Researcher: The target is the HicA toxin of a Clostridium toxin-antitoxin system: MGQCERLYEKIKSNTKDVKFEDIDKLLINYGGFIKREGKGSHFVYKHPKLKGIQDYVTIPRARPVKKVYILKALRLFEQVMNF

The starting design is an 85-residue minibinder: LLDRRLRELREFIMRKLAEKYPGASAKQVRDRADETMAVYSGDIRRAVAAGDAKELSEILDDMFEVPEIGGGDAIKNKFLALVNQ

Backbone model:
């Protein structure tokens, strides 16, 4: 099992206690998302394969990241990776 | 007053998202607008409380840039009036 799959399973197994660095790494290093730093304490992640109203996720930097943002990020990641 | 402006901002975002994505359901539009408000409203409140017009302007510009929403000058000016005294 590769590093991508291990990180993904770590995050998915406990979506209530996810570090920002872990979800950021998943999206950027493995998911091919393009990150933009927003004004304030948040980041916007887009992917060229995603279209429509659900084509990005905004994740505030927090410890831990709130579950609602993790679930959306995972849904988009799964869509991009064909999980 | 600030709470009223935030409600108006949410409604503005909902209108623009519905226009941009006519195939999206009302729930999808509402959920996206609520997510956006959850991300930015704290920053907006802090900038207003600090009287920081420059910061407030940059937050609102960023907020509209993500969904690529135009036409926000009027509501942005209403927010700036809260701190430009």
């Amino acid at each position: 099992m590769g590093q991508c799959e291990r990180l993904y399973e770590k995050i998915k197994s406990n979506t209530k206690d996810v570090k920002f660095e872990d979800i950021d790494k998943l999206l950027i290093n493995y998911g091919g998302f393009i990150k933009r730093e927003g004004k304030g304490s948040h980041f916007v992640y887009k992917h060229p394969k995603l279209k429509g109203i659900q084509d990005y996720v905004t994740i505030p930097r927090a410890r831990p990241v709130k579950k609602v943002y993790i679930l959306k990020a995972l849904r988009l990641f799964e869509q991009v990776m064909n999980f | 007053l600030l709470d009223r402006r935030l409600r108006e901002l949410r409604e503005f975002i909902m209108r623009k998202l519905a226009e941009k994505y006519p195939g999206a359901s009302a729930k999808q539009v509402r959920d996206r607008a609520d997510e956006t408000m959850a991300v930015y409203s704290g920053d907006i409140r802090r900038a207003v409380a600090a009287g920081d017009a420059k910061e407030l302007s940059e937050i609102l510009d960023d907020m509209f840039e993500v969904p690529e929403i135009g036409g926000g000058d009027a509501i942005k000016n209403k927010f700036l009036a809260l701190v430009n005294q």

How does it sit?

Modeller: All structures and binding outcomes here are computed, not measured. The binder's second and third helices lie against target strands bearing H42, V44 and T58. Acidic side chains on the third helix meet target R36 and K39, while binder Y21, A24, Q28 and R32 gather around I53 in a target loop.

Researcher: True or false: with Q28->V, A38->G, E58->K and E68->D, the binder no longer binds as well as the starting design.

Modeller: True, it is predicted to bind less well, with no reliable placement. In the parent sequence, binder Q28 rests on target I53 and binder E58 forms a salt bridge with target K39. Lysine there may repel K39, and glycine may loosen the second helix.

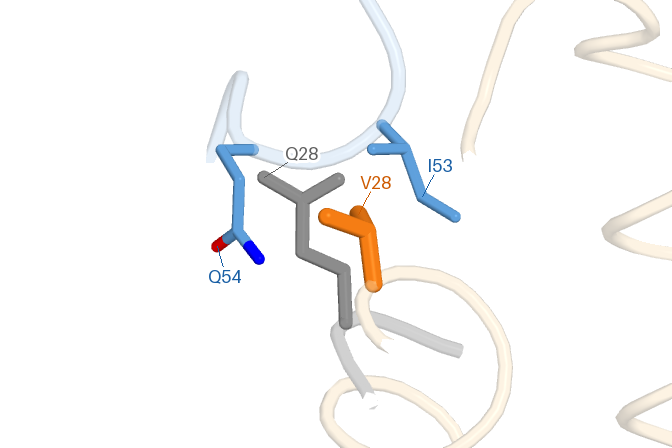
Binder Q28->V near target I53 and Q54, with the old side chain gray, the new one orange and target residues blue. Here and below, any dashes link polar atoms that lie close in one sampled model; the discussion ignores those that don't recur across predictions.

Researcher: Would you expect Y21->R and D43->Q to help the binder engage the target?

Modeller: No, they should hinder engagement, and no convincing complex emerges. Binder Y21 normally lies against target G52 and I53, while binder D43 only grazes the target. Arginine may be a poor replacement for a ring beside that greasy isoleucine.

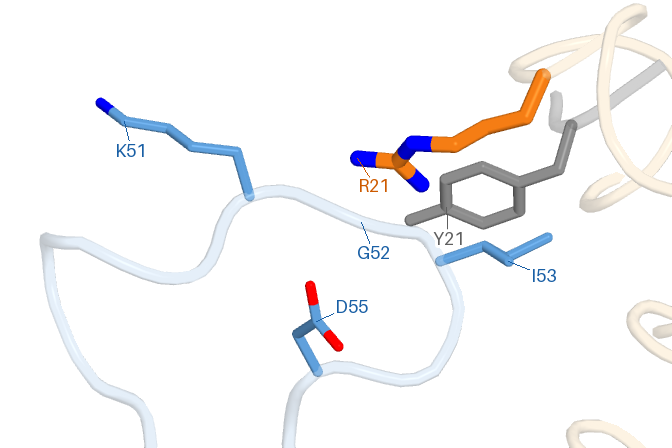
Binder Y21->R near target K51, G52, I53 and D55.

Researcher: Will Y21->W and I59->D let it engage more strongly?

Modeller: No, less strongly in the prediction, and the pose is uncertain. Tryptophan may be too bulky for tyrosine's spot, and aspartate removes the hydrophobic surface that binder I59 lays against target K39. Either could be responsible.

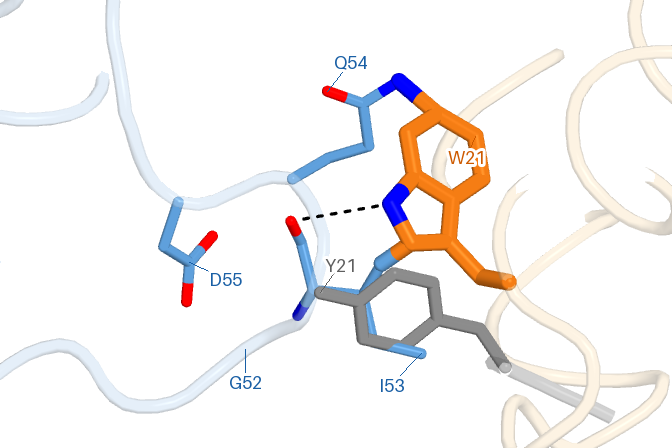
Binder Y21->W near target G52, I53, Q54 and D55.

Researcher: Do R32->Q, V39->I, D43->N and F79->L improve binding, or are they a liability?

Modeller: They improve predicted binding, so this mutant becomes the parent sequence. Binder R32 sat near the like charge of target K72. Neutral Q32 hydrogen-bonds to both K72 and Y56, plausibly turning repulsion into attraction. Binder I39 keeps valine's contacts with target T58 and Y69, N43 bonds to the backbone of target G40, and L79 makes no lasting contact. The credit can't be divided.

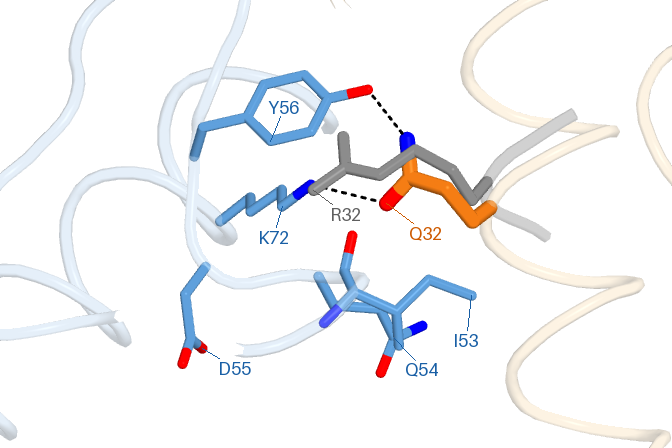
Binder R32->Q near target I53, Q54, D55, Y56 and K72.

Researcher: True or false: with L17->F, Y21->V and E65->S, it no longer matches the parent sequence.

Modeller: True, predicted binding is far weaker, with no dependable pose. Binder L17 and Y21 both press on target I53, so changing their shapes may spoil that fit. Serine also cannot replace the salt bridge from binder E65 to target R36.

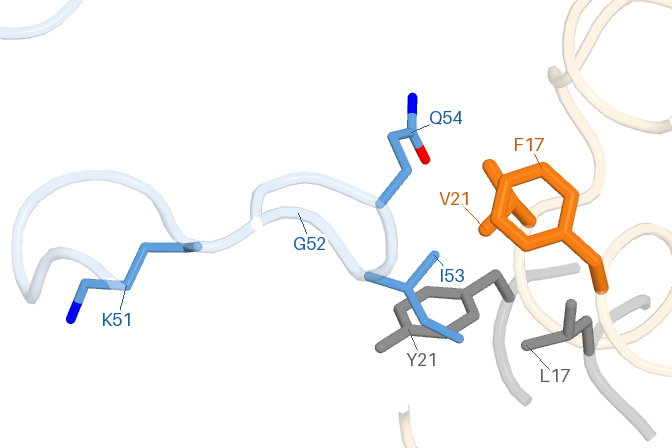
Binder Y21->V and L17->F near target K51, G52, I53 and Q54.

Researcher: Would you expect T36->N, P67->M and D73->E to help?

Modeller: Yes, they should help, and all three carry forward. Binder T36 only brushed target Y56, whereas the N36 amide hydrogen-bonds to it, a possible source of the gain. M67 skims Y56 as proline did, and E73 stays off the interface. Elsewhere, binder Q28 and I39 pick up target Q54 and H42 respectively, while N43 loses its backbone bond.

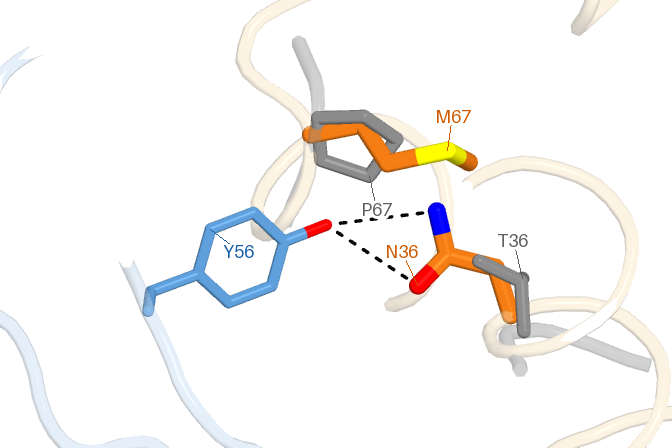
Binder T36->N and P67->M near target Y56.

Researcher: Will A24->F and V66->D strengthen engagement?

Modeller: No, it is predicted to be much weaker, and the binder finds no clear placement. Binder V66 covers target V44 and Y56, where a charge would probably be costly to bury. Phenylalanine may also crowd target I53, which little A24 touches.

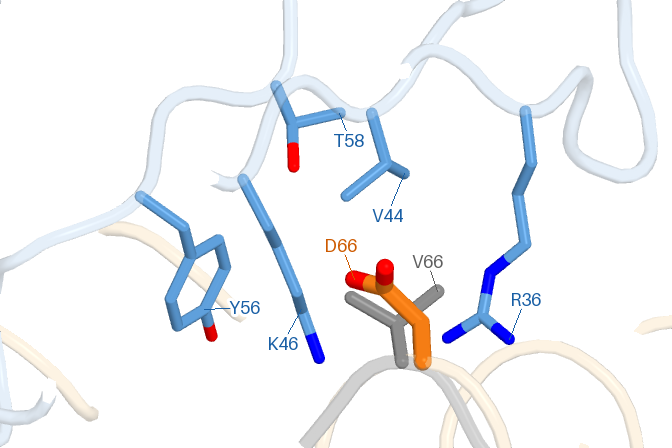
Binder V66->D overlaid on the parent's pose, near target R36, V44, K46, Y56 and T58.

Researcher: Are Y21->R and E65->K an improvement or a liability?

Modeller: A large predicted liability, leaving the pose unresolved. The ring against target G52 and I53 goes again, and lysine puts a positive charge where glutamate paired with target R36, which probably repels it.

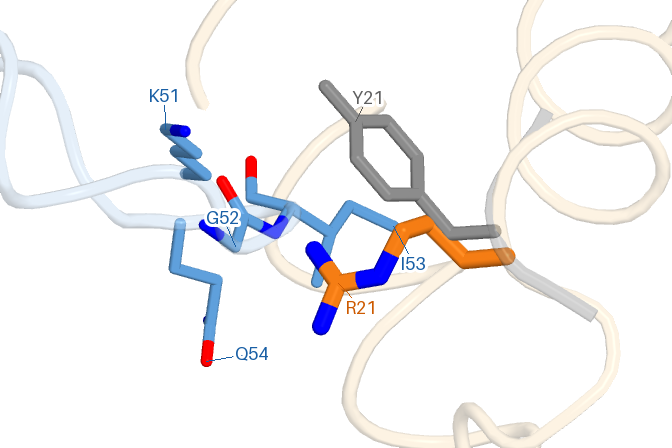
Binder Y21->R overlaid on the parent's pose, near target K51, G52, I53 and Q54.

Researcher: True or false: with L17->A, Y21->N, Y40->I and E55->A, it binds less well than the parent sequence.

Modeller: True, modelled binding is weaker, and the binder sits differently. N21 still touches target I53, but A17 no longer does. Binder I40 meets target V68, giving up tyrosine's hydrogen bond to H42, and A55 loses the salt bridge to target K39. Shedding several anchors may let the binder drift.

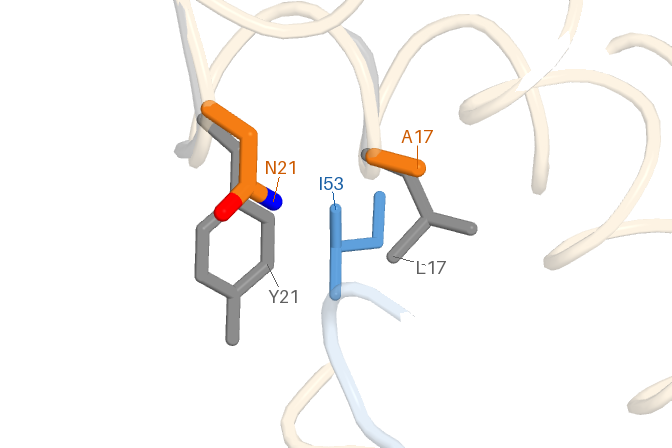
Binder Y21->N and L17->A near target I53, with the parent overlaid on the mutant's pose.

Researcher: Would you expect A38->E and M63->L to help?

Modeller: Yes, they should, and both join the parent sequence. Binder A38 had no lasting contact, while E38 just reaches target K66 and Y69. An acid near that lysine may be favorable, but the touch is light, and position 63 stays off the target, so the contacts explain little.

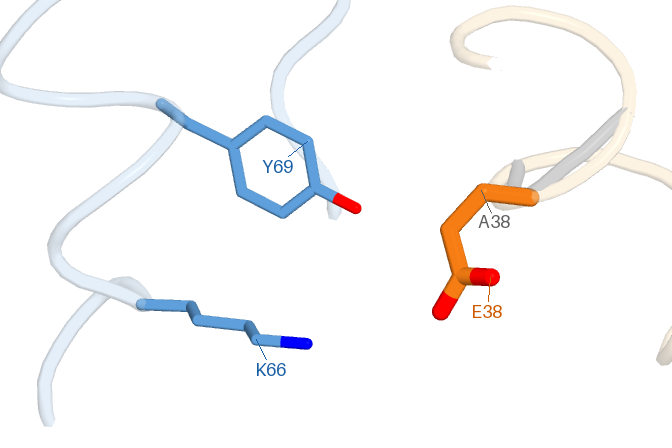
Binder A38->E near target K66 and Y69.

Researcher: Will Q28->L, Q32->H and E58->G make it engage more strongly?

Modeller: No, far less strongly by prediction. Binder L28 sits closer against target I53 and Q54, but H32, while still bonding to target Y56, loses K72. G58 gives up the salt bridge to target K39, and binder A24 and V66 each lose a contact. The extra packing apparently cannot cover those losses.

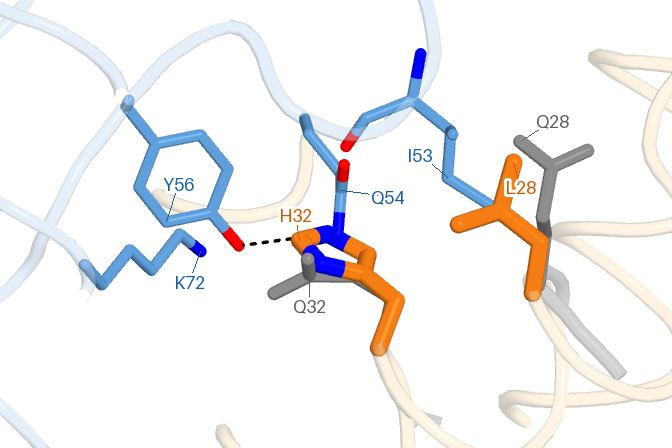
Binder Q32->H and Q28->L near target I53, Q54, Y56 and K72.

Researcher: Do N36->W, E58->Y, E65->Q and V66->I improve binding, or are they a liability?

Modeller: They're a severe predicted liability. Binder W36 covers target V44 and Y56 without asparagine's hydrogen bond, and Q32 loses its bonds to target Y56 and K72. Binder Y58 and Q65 still touch target K39 and R36, but without salt bridges. Binder I66 lets go of target Y56 and K46. Bulk seems a poor trade for these polar pairings.

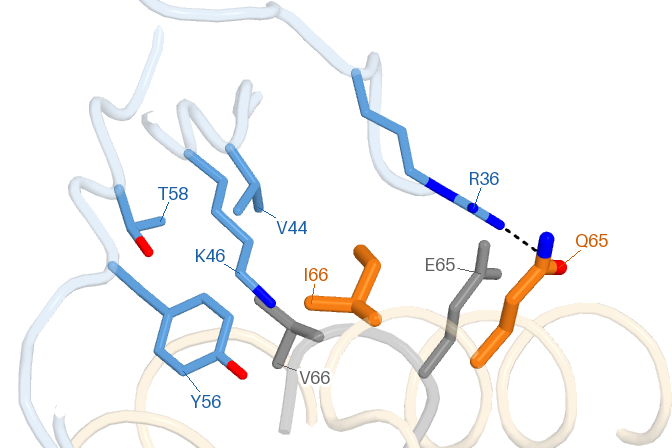
Binder V66->I and E65->Q near target R36, V44, K46, Y56 and T58.

Researcher: True or false: with L17->E, V29->D, E35->Q and E38->Q, it falls short of the parent sequence.

Modeller: True, it is predicted to bind far less well, with no trustworthy pose. Two acids replace hydrophobic residues beside target I53, while the acids facing target K72 and K66 are neutralized. Both moves probably mismatch the surface.

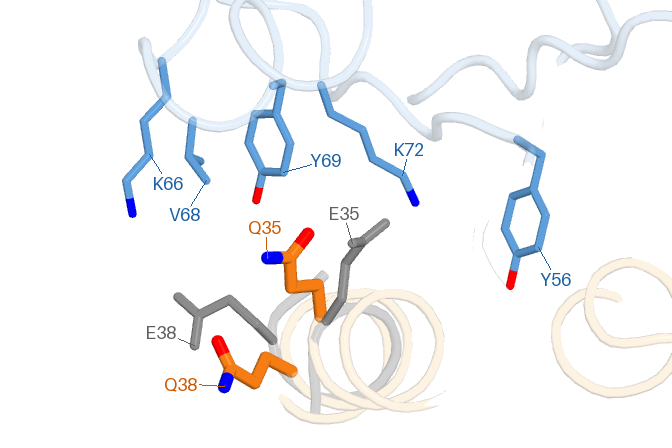
Binder E35->Q and E38->Q overlaid on the parent's pose, near target Y56, K66, V68, Y69 and K72.

Researcher: Would you expect L1->S, R15->A and D52->N to help?

Modeller: Yes, they should help, and this becomes the parent sequence. None of these binder positions steadily touches the target before or after, so the contacts don't explain the gain.

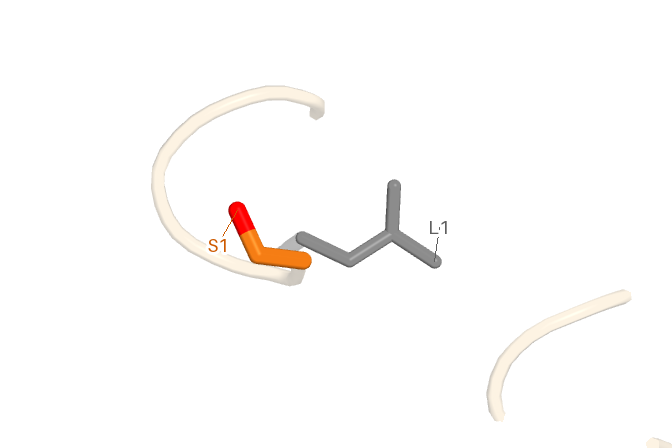
Binder L1->S, with no target residue close enough to draw.

Researcher: Will Y40->D, E65->A and E68->I let it engage more strongly?

Modeller: No, computed engagement is much weaker, and no pose is credible. The substitutions remove binder Y40's ring and hydrogen bond at target H42, E65's contact with target R36, and E68's salt bridge to target K46. Any of these losses could matter.

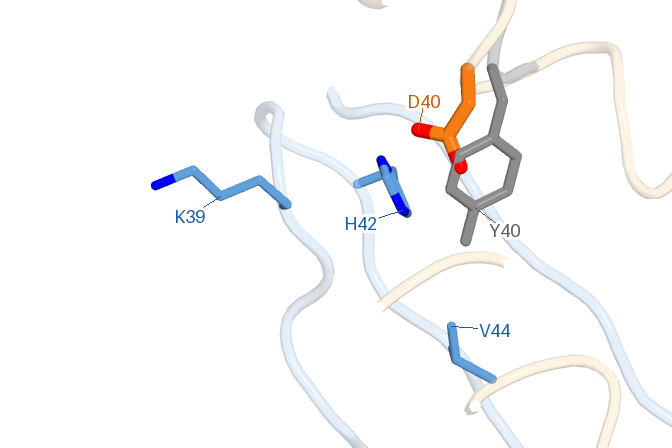
Binder Y40->D overlaid on the parent's pose, near target K39, H42 and V44.

Researcher: Are Y40->F and D62->E an improvement or a liability?

Modeller: A major predicted liability, conservative as they look. Binder D62 pairs with target R36 and hydrogen-bonds to H42 and the K39 backbone, while Y40 also bonds to H42. In the mutant, E62 lies by target K66 and V68, F40 lies by V68, and binder E58 loses target K39. The network may need tyrosine's hydroxyl, aspartate's short reach, or both.

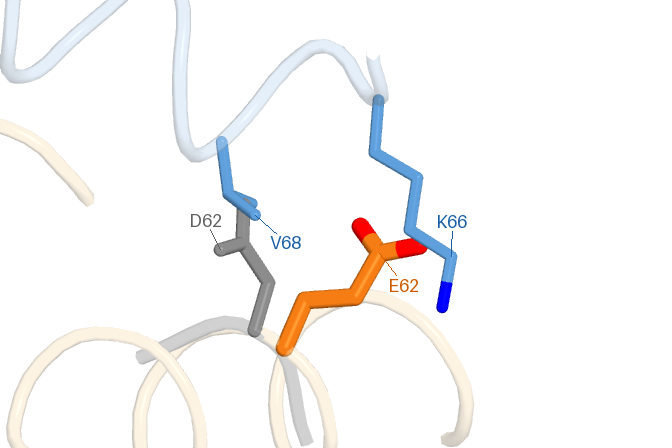
Binder D62->E near target K66 and V68, with the parent overlaid on the mutant's pose.

Researcher: True or false: with V29->A, I39->L and E65->K, it no longer binds as well as the parent sequence.

Modeller: True, predicted binding falls sharply and the pose changes. Binder position 39 leaves target T58, P60 and Y69 for L71, K72 and R75. Binder K65 abandons target R36, perhaps repelled, while position 29 still just grazes target I53. Leucine alone can't be blamed.

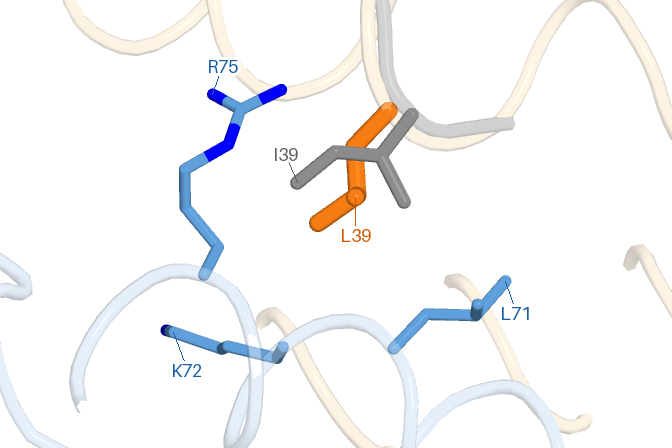
Binder I39->L near target L71, K72 and R75, with the parent overlaid on the mutant's pose.

Researcher: Would you expect Y40->S and E65->R to help?

Modeller: No, they should greatly hinder engagement, and the binder settles in another pose. Binder S40 loses target H42, and R65 leaves target R36 to graze Y69. A missing ring and a reversed charge are both plausible causes.

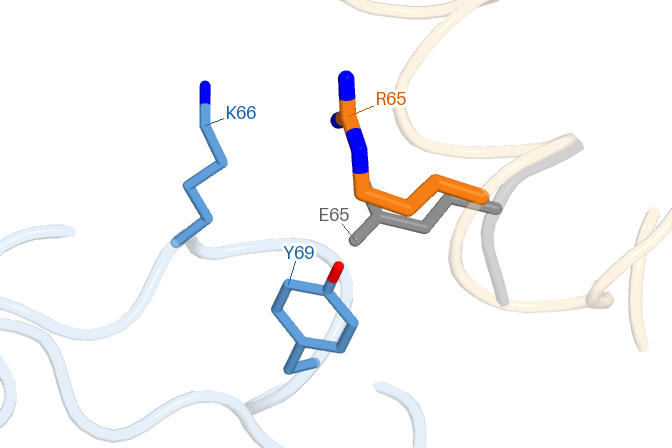
Binder E65->R near target K66 and Y69, with the parent overlaid on the mutant's pose.

Researcher: Which design comes out best?

Modeller: The one carrying L1->S, R15->A, R32->Q, T36->N, A38->E, V39->I, D43->N, D52->N, M63->L, P67->M, D73->E and F79->L. Its interface is confidently modelled, and it is predicted to bind far better than the start: SLDRRLRELREFIMAKLAEKYPGASAKQVRDQADENMEIYSGNIRRAVAAGNAKELSEILDDLFEVMEIGGGEAIKNKLLALVNQ

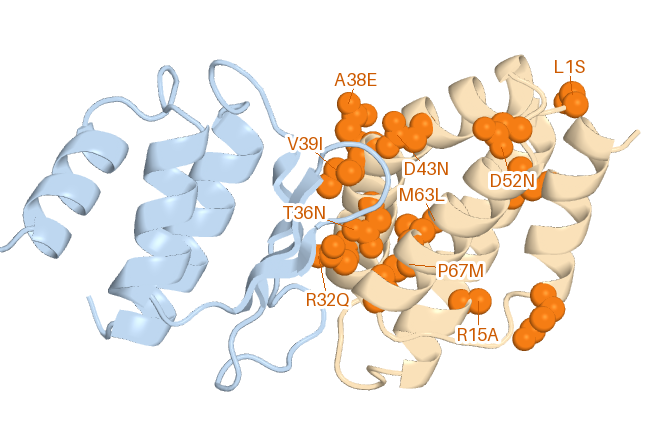
The final complex, with the target pale blue, the binder pale orange and side chains that differ from the start as orange spheres.

Researcher: What does this target want from a binder?

Modeller: The predictions favor acids facing its basic residues: binder E35 at target K72, E58 at K39, D62 and E65 at R36, and E68 at K46. They favor neutral amides at binder 32 and 36 for bonding to target Y56, and binder Y40 with D62 around target H42. Hydrophobic surface belongs at binder L17, Y21 and A24 around target I53, I39 on T58, P60 and Y69, I59 on K39, and V66 on V44 and Y56.

They disfavor positive charges facing target R36, K39 or K72, acids on the hydrophobic patches, and extra bulk near target Y56. Every mutant that replaces binder Y21, Y40, E58 or E65 is predicted to fare worse. Because substitutions always come in groups, each preference remains an inference.